Nanobody mutations against a Streptomyces TOBE domain-containing protein

Target, a TOBE domain-containing protein from Streptomyces (possibly one domain of it): MDPWLASFVGDAVFVPGTADKDVATTALGRIPLAAAPAGRREGLVFLRPEQLRLAEPDGADAEGVVTDVRFFGHDALVTVAVAGLDEPVDIRTAAPLRVEPGRRVGVRLTGEATLHPGTA

Starting nanobody, numbered sequentially like the target: QVQLVESGGGLVQAGGSLRLSCTASGRTSSIFSMAWFRQAPGKEREFLATVIWSTGNTYYMDSVKGRFTISRDKGKNTVYLQMDSLKPEDTAVYYCTANLRDDYYTTYWGQGTQVTVSS

The predicted pose of the binder on its target:
Amino acid sequence: MDPWLASFVGDAVFVPGTADKDVATTALGRIPLAAAPAGRREGLVFLRPEQLRLAEPDGADAEGVVTDVRFFGHDALVTVAVAGLDEPVDIRTAAPLRVEPGRRVGVRLTGEATLHPGTA
Amino acid sequence: QVQLVESGGGLVQAGGSLRLSCTASGRTSSIFSMAWFRQAPGKEREFLATVIWSTGNTYYMDSVKGRFTISRDKGKNTVYLQMDSLKPEDTAVYYCTANLRDDYYTTYWGQGTQVTVSS
């Protein structure tokens, strides 16, 4: 993988979460689980990078501050410090981009996630 | 509305340290985050670090990570920037900013404080 393409790909996201039936609650918001956990209510929620979207803060699943923006022509990788998380998350978005470091943004989740045993 | 007043700038030798302060007044109960930027002569403004107000979580740009520390005192509505191991290229006007929970599109800026690092 060439360096440009490798630097464009965001990391998988594991965040602490608590399940109630088939929905997990995390600092990134609530998200449906692909399968209800058998007997387990707490764990690490796995999210693919494409499940995170930038949004306006109003009505977003979570809020944060942009800490970095890396441009790759028509796309960008936006790093967001989210309230309630120790590590920032990376979100891919299309250009043109209207965010910049220091700006407050919202984060929305899409799709379903999986809950895994363990601690971060 | 929030008003921000920076202080602590000045002249310092390379390798030295300086602590900036920024005190907020007005709608301080609505603060979501505070941050520091700088602008060197002829350069664009550069985001340096931010703190999430409720949790105290901090985030830094690589250019200052390990040398600068952002912190806050909620009781005093004040954010700090401790700058260690200063280099001549850190010479700039340093700005404090704030984002509010109820004002989604406005970032509030202080007047700036000059930091000059001599070799």
């Amino acid at each position: 993988m060439d360096p440009w393409l490798a630097s464009f790909v965001g990391d998988a996201v594991f965040v602490p979460g608590t399940a109630d039936k088939d929905v997990a609650t995390t600092a990134l918001g609530r998200i449906p689980l692909a399968a209800a956990p058998a007997g387990r209510r707490e764990g690490l929620v796995f999210l693919r990078p494409e499940q995170l979207r930038l949004a306006e803060p109003d009505g977003a699943d979570a809020e944060g501050v942009v800490t970095d923006v890396r441009f790759f022509g028509h796309d960008a990788l936006v790093t967001v410090a989210v309230a309630g998380l120790d590590e920032p998350v990376d979100i891919r978005t299309a250009a043109p981009l209207r965010v910049e470091p220091g700006r407050r943004v919202g984060v929305r989740l899409t799709g379903e996630a999986t809950l895994h045993p363990g601690t971060a | 509305q929030v008003q921000l007043v920076e202080s602590g700038g000045g002249l310092v030798q390379a390798g030295g340290s300086l602590r900036l302060s920024c005190t907020a007044s007005g709608r301080t109960s609505s603060i979501f985050s505070m941050a520091w930027f700088r602008q060197a002569p002829g350069k664009e403004r550069e985001f340096l670090a931010t703190v999430i107000w409720s949790t105290g979580n901090t985030y830094y740009m690589d250019s200052v990570k390990g040398r600068f520390t952002i912190s806050r005192d909620k009781g005093k509505n004040t954010v700090y920037l401790q700058m260690d191991s200063l280099k001549p290229e850190d010479t700039a006007v340093y700005y404090c900013t704030a984002n509010l929970r109820d004002d989604y599109y406005t970032t509030y800026w202080g007047q700036g404080t000059q930091v000059t690092v001599s070799s």

All structures and binding effects here were inferred by computation, not observed in experiments.

1. S33N/N57H scored level with the starting design, which remained the running best. In CDR1, N33 rested against target V65, which serine had only grazed, while binder T50 lost its contact with that valine. In CDR2, H57 kept the hydrogen bond to target D86, added one to the L85 backbone and leaned on both residues. The extra contacts brought no net predicted gain.

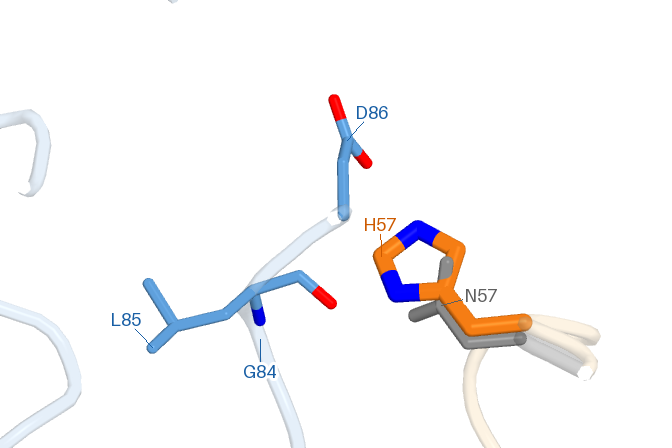
N57H beside target G84, L85 and D86, with the old side chain in gray, the new one in orange and target residues in blue. Only one of the repeated predictions is pictured each time, with dashes for its possible hydrogen bonds; a bond that most other predictions lack is treated as absent in the text.

2. F32L/Y104M came out far behind in the prediction. Binder F32 in CDR1 had covered target E63, G64, V65, A83 and R104, and binder Y104 in CDR3 had lain against target P57, D58 and R104. The variant could not be placed reliably. Leucine may have been too small for the broad patch under F32, but the two mutations could not be judged separately.

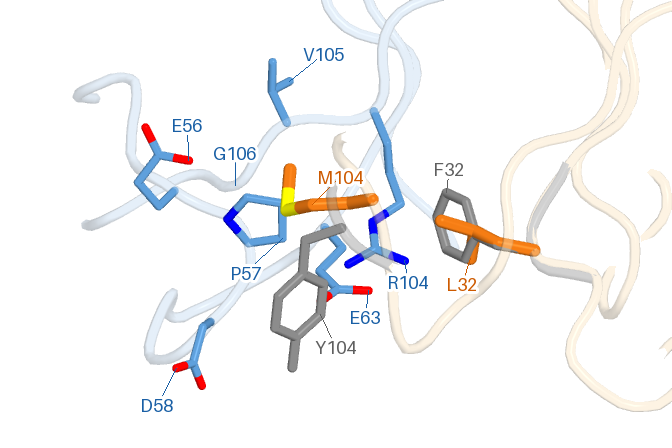
F32L/Y104M laid onto the earlier pose, near target E56, P57, D58, E63 and R104.

3. Y59N/Y105Q was expected to reduce affinity sharply. Y59 in CDR2 had sat on target T67, A81 and P88 and hydrogen-bonded to the L85 backbone, while Y105 in CDR3 had bonded to target E56. No dependable binding mode emerged. Amides can still form hydrogen bonds, but they lack a ring's reach and flat surface, which may have mattered at either site.

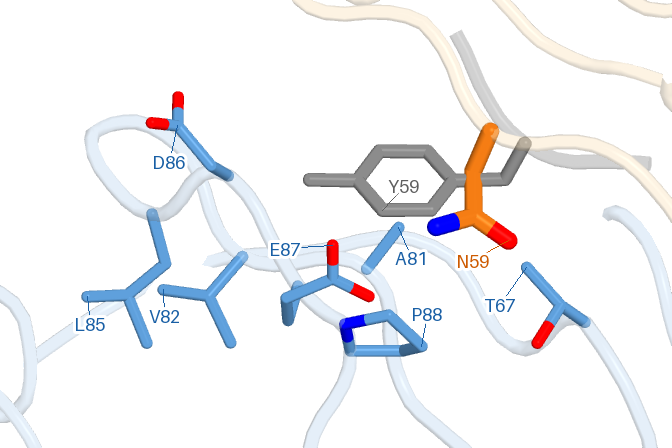
Y59N with target T67, A81, L85 and P88.

4. N99D/Y104I scored below the running best, and its placement was uncertain. N99 in CDR3 had touched target R104 and hydrogen-bonded to the G102 backbone. An aspartate side chain normally cannot donate a hydrogen bond, so it may have lost that link. However, isoleucine also replaced the tyrosine beside target P57 and D58, so the cause stayed open.

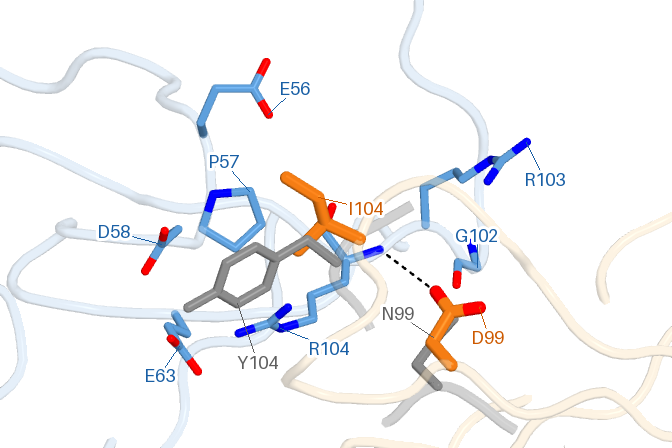
N99D/Y104I among target P57, D58, G102, R103 and R104.

5. T55Y/T107S came out ahead in the prediction and became the running best. T55 in CDR2 had barely reached target G84, whereas tyrosine lay across A83 and G84, and binder N57 gained hydrogen bonds to the target backbone at V82 and L85. In CDR3, position 107 went from brushing target R103 to having no steady contact. A ring suits the exposed surface of an alanine-glycine loop, though neither mutation was tested alone.

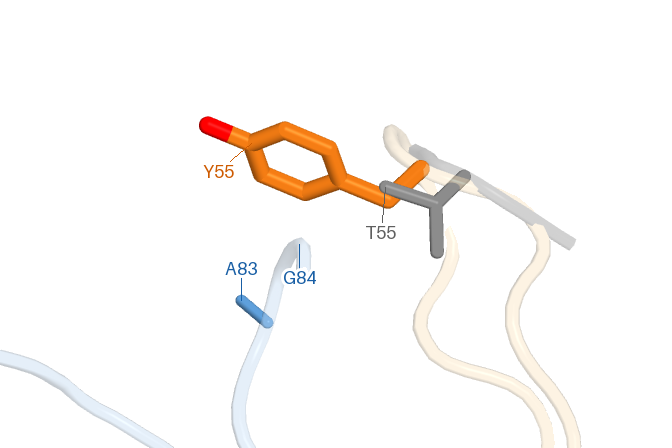
T55Y next to target A83 and G84.

6. D103G scored far below the new running best. This CDR3 aspartate had only skimmed target R104, yet without it the complex could not be modelled with confidence. So little contact did not explain the loss. Perhaps the aspartate helped shape CDR3, or its charge favored the nearby arginine.

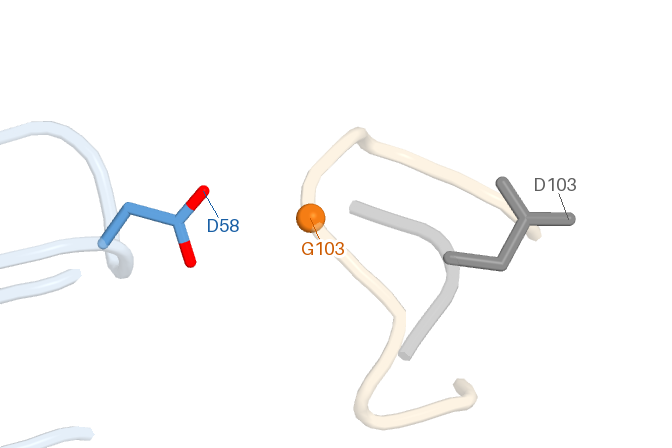
D103G laid onto the earlier pose, near target D58.

7. With F32T/L100Y, affinity was expected to fall steeply, and the binder had no reliable position. L100 in CDR3 had bonded to target R104 through its own backbone, which tyrosine could in principle also do. Threonine at 32 offered much less surface for target G64, V65 and A83. That made F32T a plausible culprit, although the bulkier Y100 could have contributed.

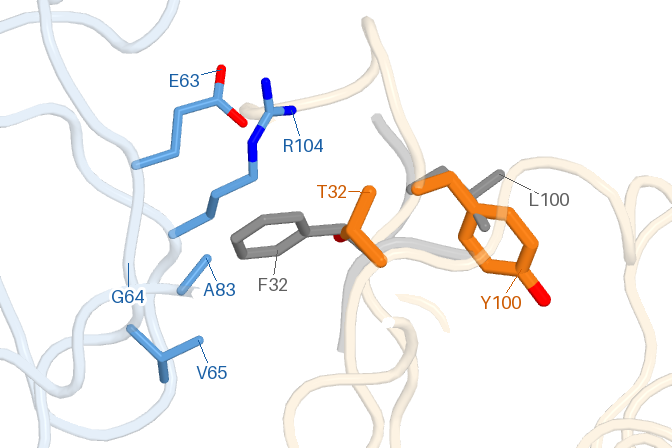
F32T/L100Y laid onto the earlier pose, with target E63, G64, V65, A83 and R104.

8. I52F/Y104I fell far behind in the prediction. I52 in CDR2 had been in contact with target V65 and A83. In the running best, binder Y104 hydrogen-bonded to target E56 and rested on E56, P57 and R104. The variant gave no trustworthy pose to compare. Y104I had now appeared in two lower-scoring designs, which cast suspicion on it and left the effect of I52F unknown.

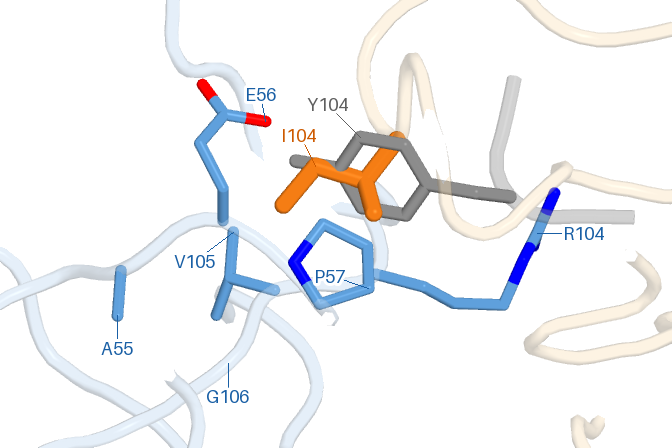
Y104I beside target E56, P57 and R104.

9. T50M/D102Q scored far below the running best, again without a settled pose. T50 in CDR2 had sat against target V65, and D102 in CDR3 had been at the fringe of target R104. The longer methionine may have crowded the valine, or removing a negative charge near the arginine may have hurt.

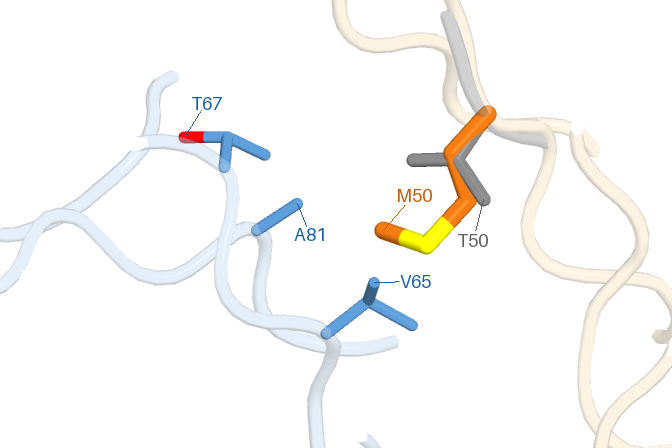
T50M laid onto the earlier pose, facing target V65, T67 and A81.

10. I52Q was expected to reduce affinity greatly, and no convincing complex was found. As a single mutation it was easier to read. Isoleucine had met the nonpolar side chains of target V65 and A83, which offer a glutamine amide no hydrogen-bonding partner. The likely lesson was that position 52 needed to be hydrophobic.

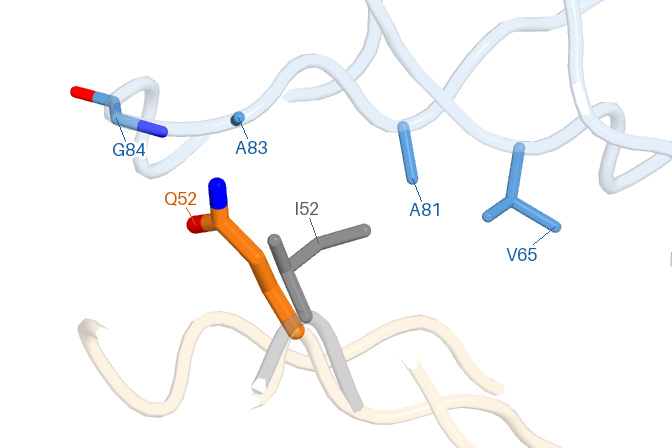
I52Q laid onto the earlier pose, near target V65, A81, A83 and G84.

11. D103A also came out far behind in the prediction. Where aspartate had grazed target R104, alanine made no lasting contact, and target P57 shifted from touching binder Y104 to touching binder Y105. That hinted at a rearranged CDR3. Since alanine and glycine both fared badly, the aspartate side chain itself seemed to matter, beyond any flexibility that glycine had added.

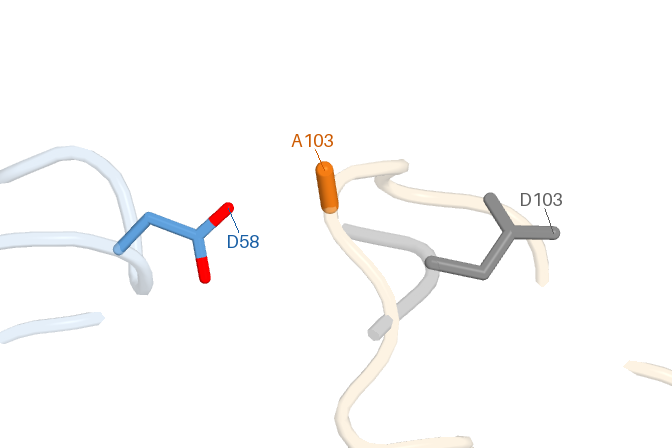
D103A near target D58, with the old binder laid onto the new pose.

12. L100K scored on a par with the running best and was not kept. The backbone hydrogen bond from position 100 to target R104 faded to a marginal contact, while binder R101 gained a salt bridge with target E63. The two effects may have cancelled.

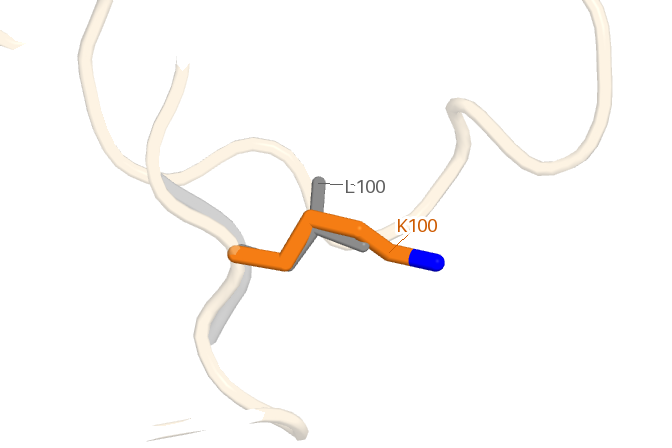
L100K, with no target residue close enough to be drawn.

13. R101T/Y104S was expected to enhance affinity and became the running best. T101 kept the backbone hydrogen bond to target R104, an interaction that does not require a particular side chain. S104 touched only target P57, giving up the tyrosine's contacts with E56 and R104. The contacts did not account for the gain. Removing a positive charge near the target's arginine could have helped, as could relieving crowding, but neither was isolated. At least alongside T101, position 104 did not need a ring.

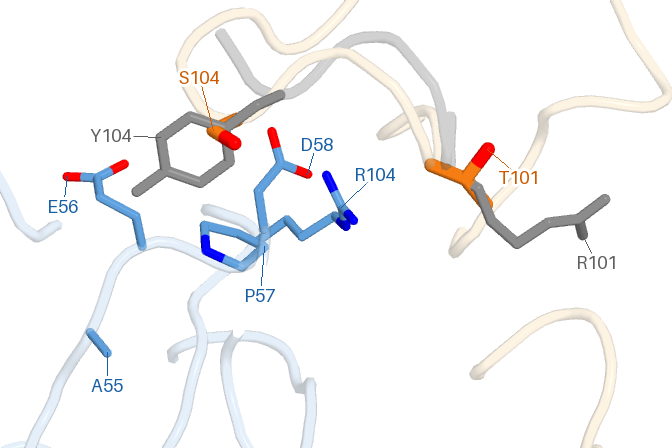
R101T/Y104S near target E56, P57, D58 and R104.

14. Y59F/T101I came out even in the prediction, so the running best stood. F59 covered target T67, A81 and P88 just as tyrosine had, suggesting that the hydroxyl was dispensable. I101 retained the backbone bond to target R104, as arginine and threonine had before it.

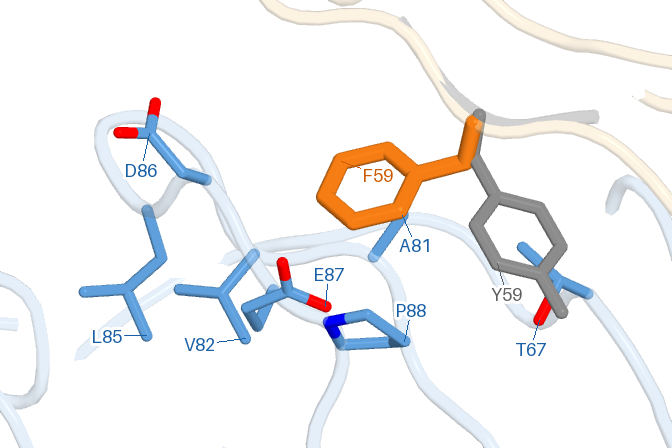
Y59F against target T67, A81 and P88.

15. F32R/N57D scored far below the running best and could not be positioned reliably. Arginine put a positive charge where phenylalanine had covered a partly nonpolar patch that included target R104. N57 had been hydrogen-bonding to the target backbone at V82, G84 and L85, and aspartate cannot stand in for an amide as a donor to backbone carbonyls. Either mutation could have been responsible.

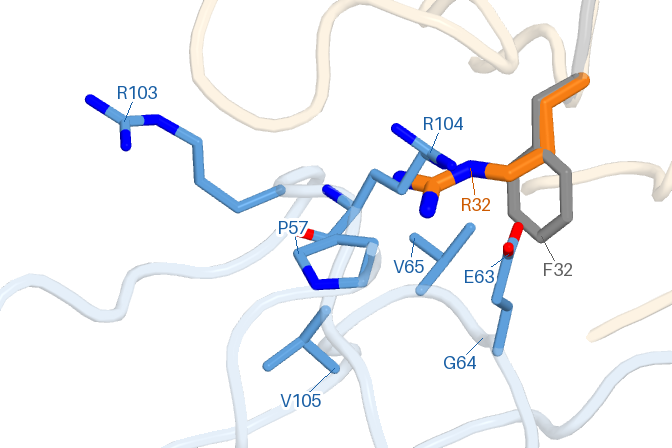
F32R laid onto the earlier pose, with target E63, G64, V65 and R104.

16. I52F came out ahead in the prediction and was carried forward. Isoleucine had reached target V65 and A83, and phenylalanine spread over G64, A81 and V82 as well. It took over V65 from binder F32 and T50, and framework M61 gained a contact with target T67. The larger ring apparently filled this nonpolar strand surface better. This pointed further toward Y104I as the problem in design 8, although the CDR3 background had changed since then.

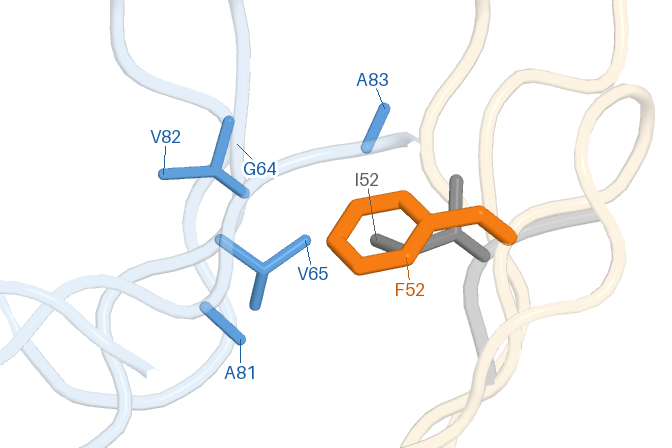
I52F over target G64, V65, A81, V82 and A83.

17. Y55V left the expected affinity about unchanged, and tyrosine was retained. Valine kept the contact with target A83 but no longer reached G84. With F52 present, a modest hydrophobic side chain seemed to be enough at 55.

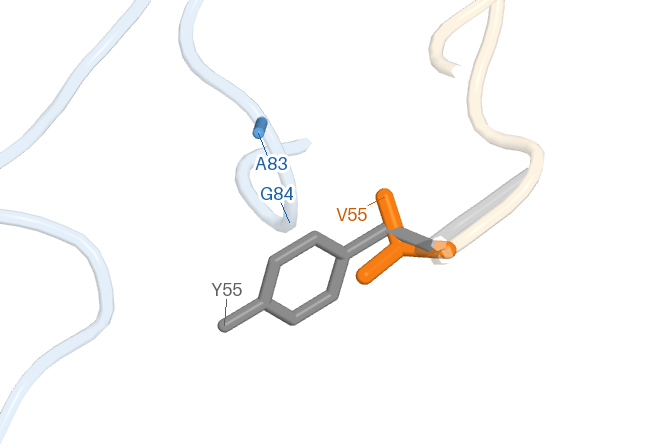
Y55V beside target A83 and G84.

The best design overall was design 16, carrying I52F/T55Y/R101T/Y104S/T107S. It scored far above the starting nanobody, and its predicted interface was confident.

Final sequence: QVQLVESGGGLVQAGGSLRLSCTASGRTSSIFSMAWFRQAPGKEREFLATVFWSYGNTYYMDSVKGRFTISRDKGKNTVYLQMDSLKPEDTAVYYCTANLTDDSYTSYWGQGTQVTVSS

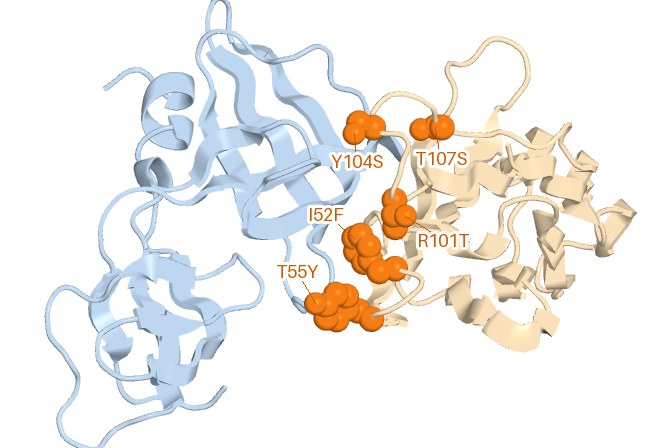
The final complex, with the target in pale blue, the binder in pale orange and side chains that differ from the start as orange spheres.

Overall, the predictions favored aromatic cover over the target's strands: binder F52 on G64, V65 and A81 to A83, binder F32 on E63, G64, A83 and R104, and tyrosine or phenylalanine at binder 59 on T67, A81 and P88. Tyrosine or valine served at binder 55, beside target A83. Framework F37 and F47 covered target P101 and G102, and M61 touched T67, but these were never varied.

The best model's hydrogen bonds relied heavily on backbone atoms. Binder N57 (where histidine was tolerated early on) engaged the target backbone at V82, G84 and L85, and N99 did so at G102. The backbone of binder 100 and 101 held target R104 with some freedom of side chain, while binder Y105 bonded to target E56 and a small serine sufficed at binder 104.

The clearest things to avoid were polar glutamine at binder 52 and glycine or alanine in place of binder D103, despite its minimal contact. The predictions also argued against replacing F32, shrinking Y59 or Y105, putting aspartate at 57 or 99, isoleucine or methionine at 104, and T50M, D102Q or L100Y, though those warnings came only from paired mutations.